# Side-chain choices in a nanobody against a Roadblock/LAMTOR2 protein

The target, a Roadblock/LAMTOR2 domain-containing protein from Thermococcus: MAAVDLVMDKILTDMLEIDGVIGTIVVDKDGLVIESAMKKNLDREAIAGVLHELVSAIKLIGDQFGSGELKEAILEYKNARTFVNPIGADYYLIVIGDSELNLGRMKLELRKVLPKLEEMLY

The starting nanobody (VHH): EVQLVESGGGLVQPGGSLTLSCAASGFSISSYNMAWYRQAPGKKRELVAAIIKSGDAAYMDSVKGRFTISRDNAKNSVYLQMNSLRAEDTAVYYCARFSFPNPGDLSWGQGTLVTVSS

The site is largely helical, formed by target residues Ala3 to Ile11 and Lys116 to Leu121. It combines nonpolar side chains, such as Val4, Leu6, Val7 and Met120, with charged ones. The binder meets it with CDR2, CDR3 and some framework. Numbering runs sequentially along each chain and follows no antibody scheme.

All structures and binding outcomes here are computer predictions, not measurements. Each step is compared with the baseline, the best design so far.

## Step 1: F100Y

Let's talk about F100Y, in CDR3, where the binder's Phe100 rests against target Val4, Met120 and Leu121. The replacement is predicted to help binding, and it joins the baseline. Tyr100 keeps target Val4 and Leu121, reaches Ile34 and Tyr91, and forms a backbone-to-backbone hydrogen bond with Met120. The broader packing may explain the gain.

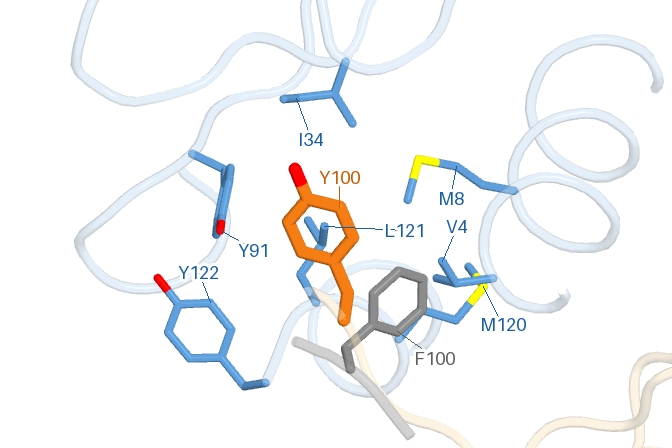
F100Y near target Val4, Ile34, Tyr91 and Met120, with the old side chain gray, the new one orange and target residues blue. These views use one predicted model apiece and draw its polar contacts as dashes; the text follows the consensus of the predictions, so the two can differ.

## Step 2: N33P, I52L and Y100I

In CDR1, Asn33 grazes target Glu119 and Met120. In CDR2, Ile52 lies against target Val7, Lys116 and Met120, while Tyr100 sits as just described. In this variant, predicted recognition of the target is far poorer. No reliable complex emerges, so lost aromatic packing and a backbone constrained by proline are only possible causes.

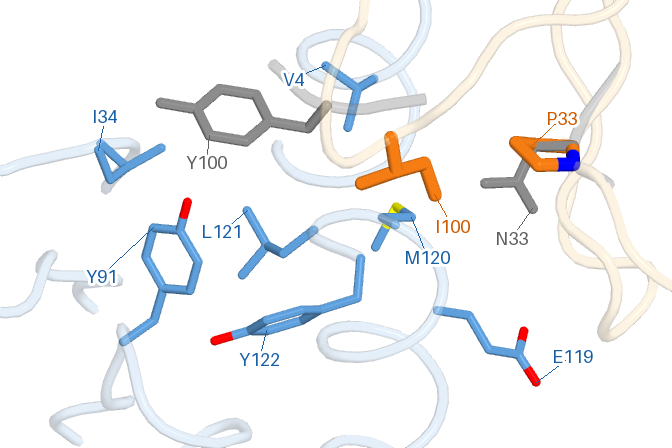
Y100I and N33P, overlaid on the baseline pose near target Val4, Glu119 and Met120.

## Step 3: S54K, F98K and Y100V

The binder's Ser54, in CDR2, brushes target Lys116 and Glu119. Its Phe98 covers target Ala3 and shares Val4 with CDR3 neighbor Tyr100. Bottom line on this trio: much poorer predicted binding. The binder's placement is uncertain, but removing both rings plausibly strips the cover from target Val4.

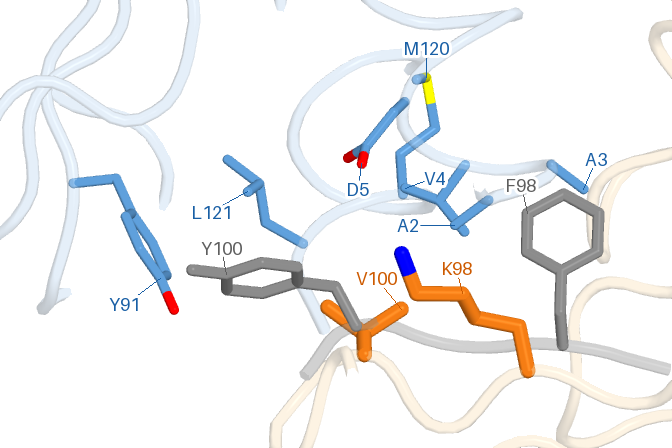
Y100V and F98K beside target Ala3, Val4 and Leu121.

## Step 4: A50T

Consider A50T, in CDR2, where the binder's Ala50 meets target Ala3. It is predicted to hurt binding badly, leaving no dependable pose. Threonine adds a branch and a hydroxyl, and this alanine-to-alanine contact probably has no room for them.

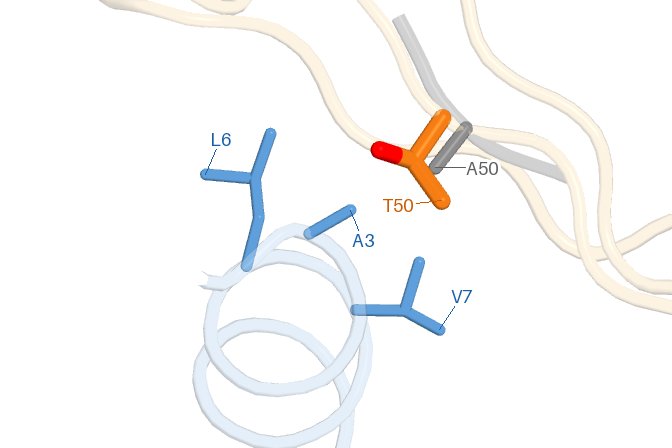
A50T beside target Ala3, Leu6 and Val7.

## Step 5: K53N, A58Y and Y100V

In CDR2, Lys53 leans on target Glu119, and Ala58 on target Leu6, Val7 and Lys10. With these and the binder's Tyr100 replaced, modelled recognition is poorer. Asn53 hydrogen-bonds to target Glu119, Tyr58 adds target Ile11, and binder Asp61 pairs with target Lys10. However, Val100 misses target Ile34 and Tyr91, and binder Asp56 stops packing against target Lys116. These losses may outweigh the additions.

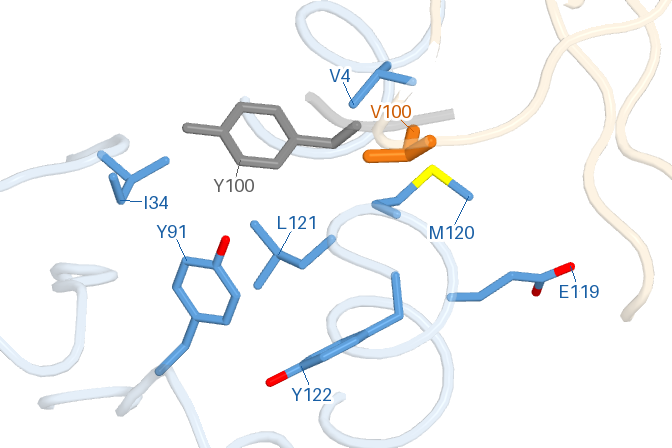
Y100V among target Val4, Ile34, Tyr91 and Met120.

## Step 6: S99R

The binder's Ser99, in CDR3, makes no lasting contact with the target. Bottom line on S99R: poorer predicted binding. Arginine finds no partner either, and the backbone hydrogen bond from Tyr100 to target Met120 disappears. The bulky side chain may disturb the loop, though the contacts leave the cause open.

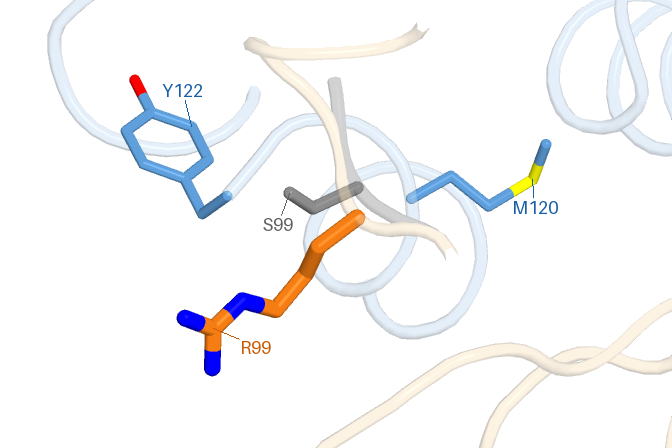
S99R with target Met120 and Tyr122.

## Step 7: K53Y, A58I and Y59I

Let's turn to three CDR2 positions. Lys53 meets target Glu119, Ala58 faces target Leu6, Val7 and Lys10, and Tyr59 only skims that leucine. The replacements are predicted to hurt binding severely. With no trustworthy pose to inspect, crowding by the branched Ile58 remains a guess.

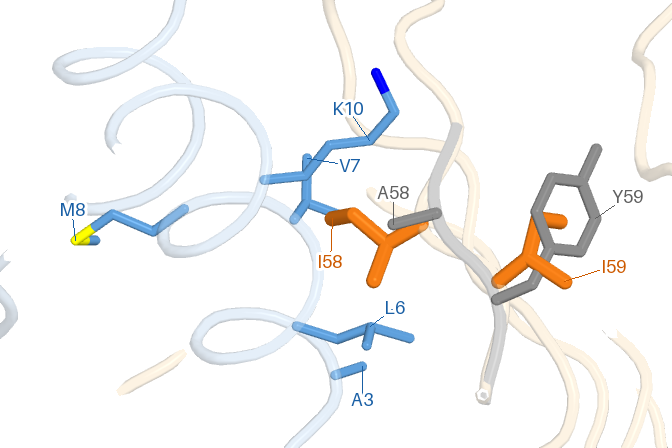
A58I and Y59I, overlaid on the baseline pose near target Leu6, Val7 and Lys10.

## Step 8: S99T and G104D

Neither Ser99 nor Gly104, both in CDR3, touches the target consistently. In this variant, predicted recognition is about the same, so the baseline stays. The new side chains also lack steady contacts. Tyr100 again loses its backbone bond to target Met120, which suggests that this loss alone does not explain step 6.

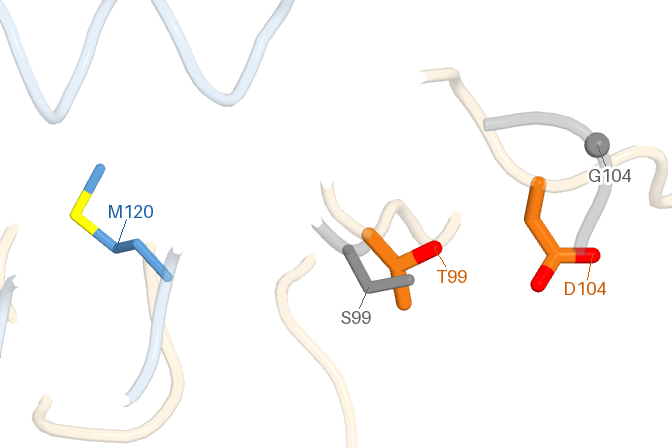
S99T and G104D with target Met120.

## Step 9: A50Q, A57W and Y100I

The binder's Ala50 sits against target Ala3, its Ala57 grazes target Lys10, and its Tyr100 covers the patch around target Val4. Bottom line on these replacements: far poorer predicted binding. No clear arrangement emerges. Enlarging position 50 could be enough, given step 4, but the other changes may contribute.

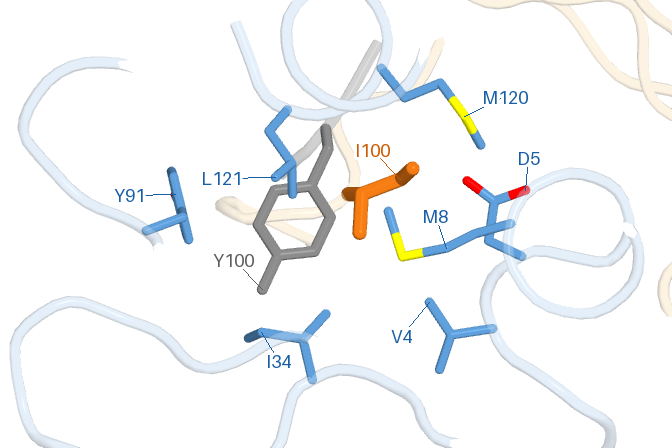
Y100I among target Val4, Ile34, Tyr91 and Leu121.

## Step 10: N33H, Y100R and N102E

Now take the binder's Asn33, lightly touching target Glu119 and Met120; Tyr100, on the target's Val4 patch; and Asn102, without a stable partner in CDR3. Replacing them is predicted to help binding, and all three changes enter the baseline.

His33 packs against target Glu119 and hydrogen-bonds to its backbone. Arg100 retains target Val4 and Leu121. Glu102 bonds to the backbone of target Ala3, at the start of a helix, where exposed amide groups generally suit a carboxylate. The new bonds may drive the gain, but no replacement is tested alone.

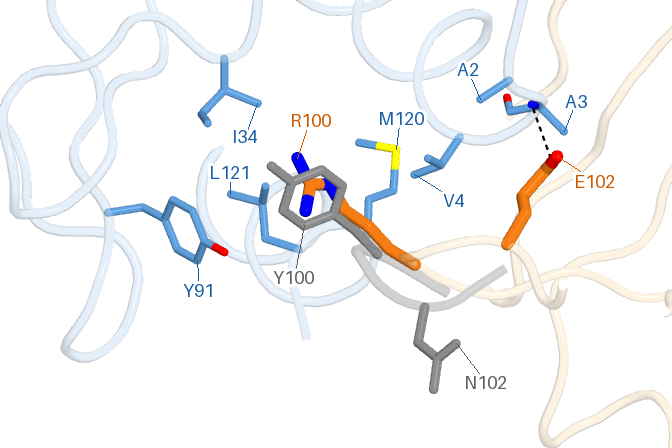
Y100R and N102E beside target Ala3, Val4 and Leu121.

## Step 11: S99T

The binder's Ser99 still has no regular target partner. In the S99T variant, modelled recognition is essentially unchanged, and the baseline keeps serine. Threonine makes no steady contact either, so a small change here seems tolerable where arginine is not.

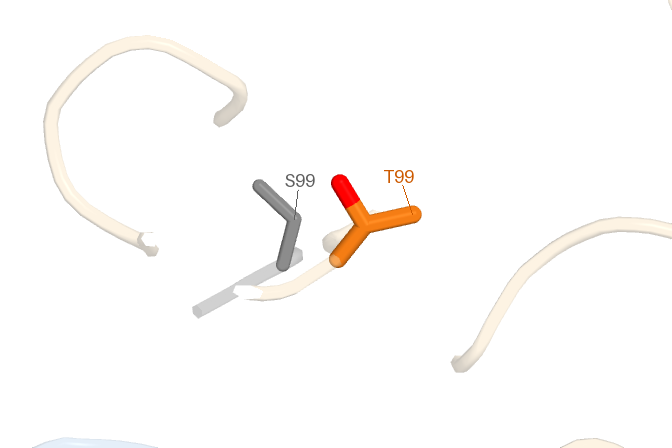
S99T, with no target residue near enough to draw.

## Step 12: S28T, F98Y and E102N

Ser28, in CDR1, lies off the interface. The binder's Phe98 covers target Ala3 and Val4, and its Glu102 bonds to the Ala3 backbone. Bottom line on this set: poorer predicted binding. Thr28 stays uninvolved and Tyr98 keeps the ring's contacts, but Asn102 loses the hydrogen bond. That loss or the added hydroxyl may be responsible, despite a new salt bridge from Arg100 to target Asp5.

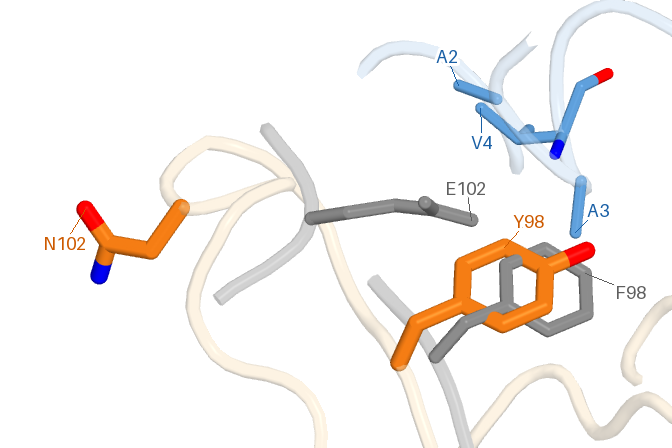
F98Y and E102N beside target Ala2, Ala3 and Val4.

## Step 13: H33G and G104D

Let's talk about H33G and G104D. The binder's His33 packs and hydrogen-bonds with target Glu119, while its Gly104 has no persistent contact. The pair is predicted to help binding, and both are carried forward.

Neither new residue engages the target steadily. Instead, binder Ile52 gains packing and Lys53 a backbone hydrogen bond with target Glu119, and Arg100 forms a salt bridge with target Asp5. Removing the histidine may let CDR2 settle closer. G104D's apparent neutrality in step 8 fits that reading, though on a different baseline.

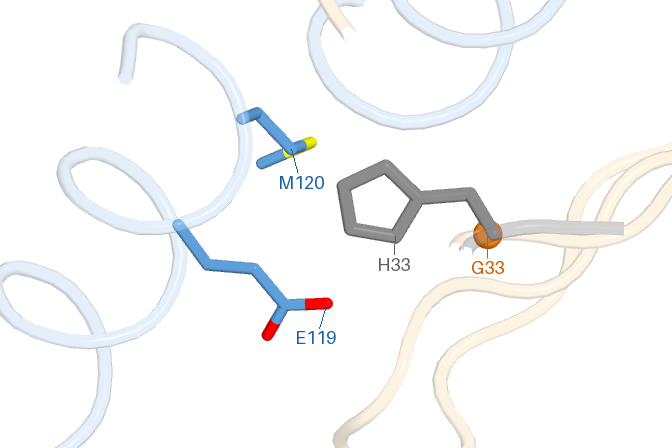
H33G beside target Glu119 and Met120.

## Step 14: A58L and R100H

The binder's Ala58 nestles against target Leu6, Val7 and Lys10, and its Arg100 engages target Val4, Asp5 and Leu121. In this variant, predicted recognition is far poorer. The binder shifts: Leu58 trades target Leu6 for Ile11, and His100 lacks the salt bridge. Binder Leu47 and Ala50 lose target Ala3, and Ile52 loses target Val7. New polar contacts with target Glu119, Leu121 and Lys10 apparently cannot make up for the displaced packing.

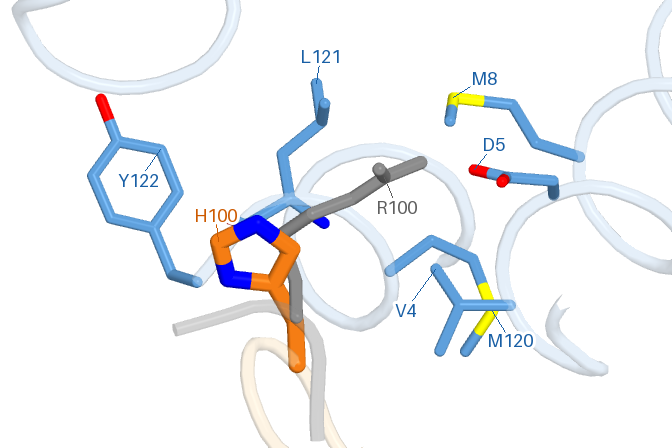
R100H among target Val4, Asp5, Met120 and Leu121.

## Step 15: I29L, D56F and R100F

Ile29, in CDR1, has no stable target contact. Asp56, in CDR2, touches target Ile11 and pairs with Lys116, while binder Arg100 pairs with target Asp5. Bottom line here: poorer predicted binding. Leu29 remains uninvolved, Phe56 adds target Val7 and Lys10, and Phe100 adds target Ile34. The extra nonpolar contact probably fails to repay the lost salt bridges.

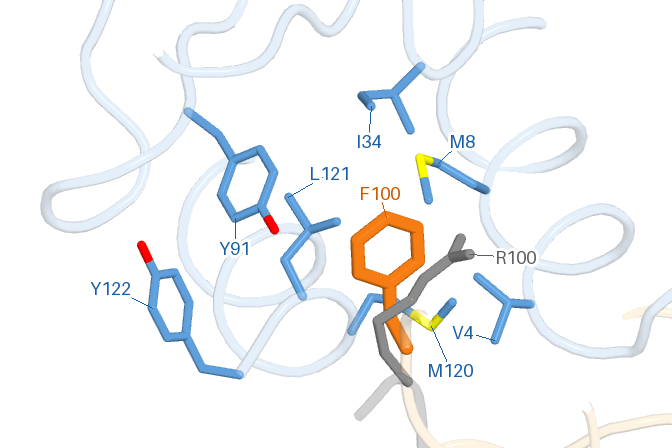
R100F among target Val4, Ile34 and Leu121.

## Step 16: A50M and I52H

Consider the binder's Ala50, against target Ala3, and its Ile52, against target Val7, Glu119 and Met120. Replacing both is predicted to hurt binding greatly, and no convincing pose results. Methionine likely overfills position 50, in line with threonine and glutamine, and histidine may suit isoleucine's nonpolar partners poorly.

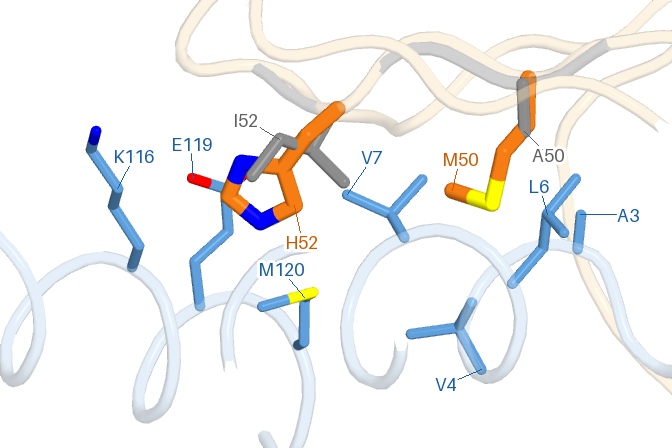
I52H and A50M, overlaid on the baseline pose near target Ala3, Val7 and Met120.

## Step 17: I52Y, K53Y and R100I

The binder's Ile52 and Lys53 both contact target Glu119, and its Arg100 reaches target Val4, Asp5 and Leu121. In this variant, computed recognition is much poorer. Tyr52 keeps target Val7 and Met120 but loses Glu119, to which binder Tyr53 hydrogen-bonds. Ile100 exchanges target Asp5 and Leu121 for Glu119 and Met120. The missing salt bridge and bulkier CDR2 may both matter.

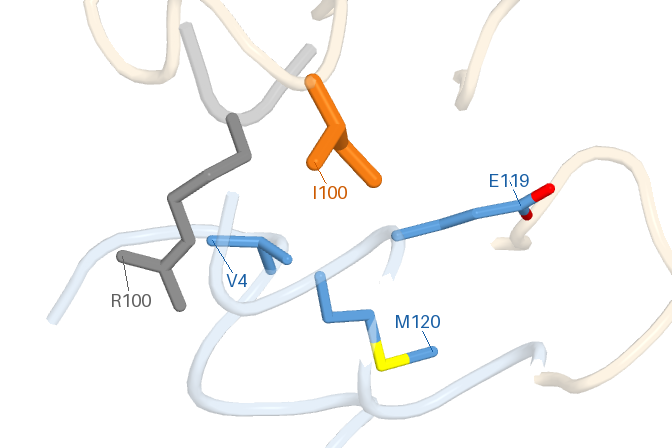
R100I near target Val4, Glu119 and Met120, with the baseline binder overlaid on the new pose.

## Step 18: G33H, R100Y and P103T

The binder's Gly33 and Pro103 have no steady partners, while its Arg100 meets target Val4, Asp5 and Leu121. Bottom line on this combination: poorer predicted binding. His33 regains its bond to target Glu119 as binder Ile52 loses that residue, hinting that they compete for space. Tyr100 reaches target Tyr91 but cannot form the salt bridge, another plausible cost. Thr103 stays off the interface.

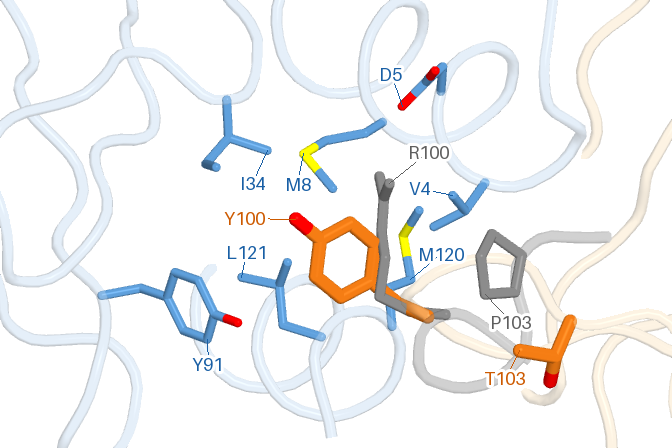
R100Y and P103T with target Val4, Asp5, Tyr91 and Leu121.

## What this target wants from a binder

The best design is the step 13 variant, predicted to bind far better than the start. It differs by N33G, F100R, N102E and G104D.

Its sequence: EVQLVESGGGLVQPGGSLTLSCAASGFSISSYGMAWYRQAPGKKRELVAAIIKSGDAAYMDSVKGRFTISRDNAKNSVYLQMNSLRAEDTAVYYCARFSRPEPDDLSWGQGTLVTVSS

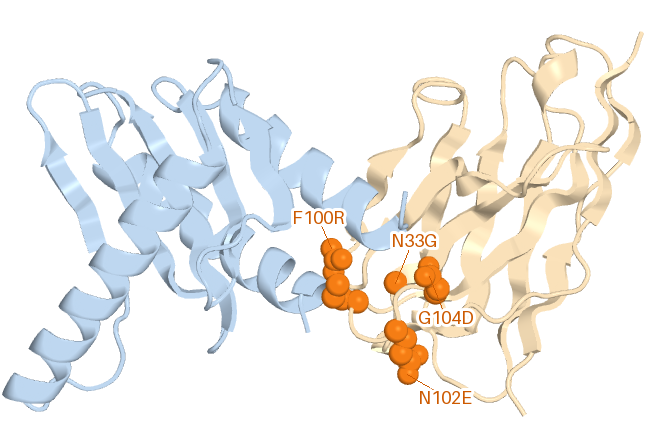
The whole final complex, with the target pale blue, the binder pale orange and side chains that differ from the start as orange spheres.

The predictions favor close nonpolar packing on target Ala3, Val4, Leu6 and Val7, supplied by binder Ala50, Ile52, Ala58 and Phe98, with framework Leu47 and Met60. The case for a small side chain is clearest at position 50. Ile52, Ala58 and Phe98 also look worth keeping, although their replacements always come with others.

Around that core, the predictions favor polar partners: binder Asp56 for target Lys116, Lys53 for target Glu119, and Arg100 for target Asp5, with the arginine also covering Val4 and Leu121. Tyrosine outranks phenylalanine at binder position 100, while Arg100, Gly33, Glu102 and Asp104 are supported only in combinations.

The predictions disfavor added bulk at binder positions 50 and 58, arginine at 99, and every combination tried with valine or isoleucine at 100. New contacts are no guarantee of better predicted binding, especially when they come at the expense of existing packing or salt bridges.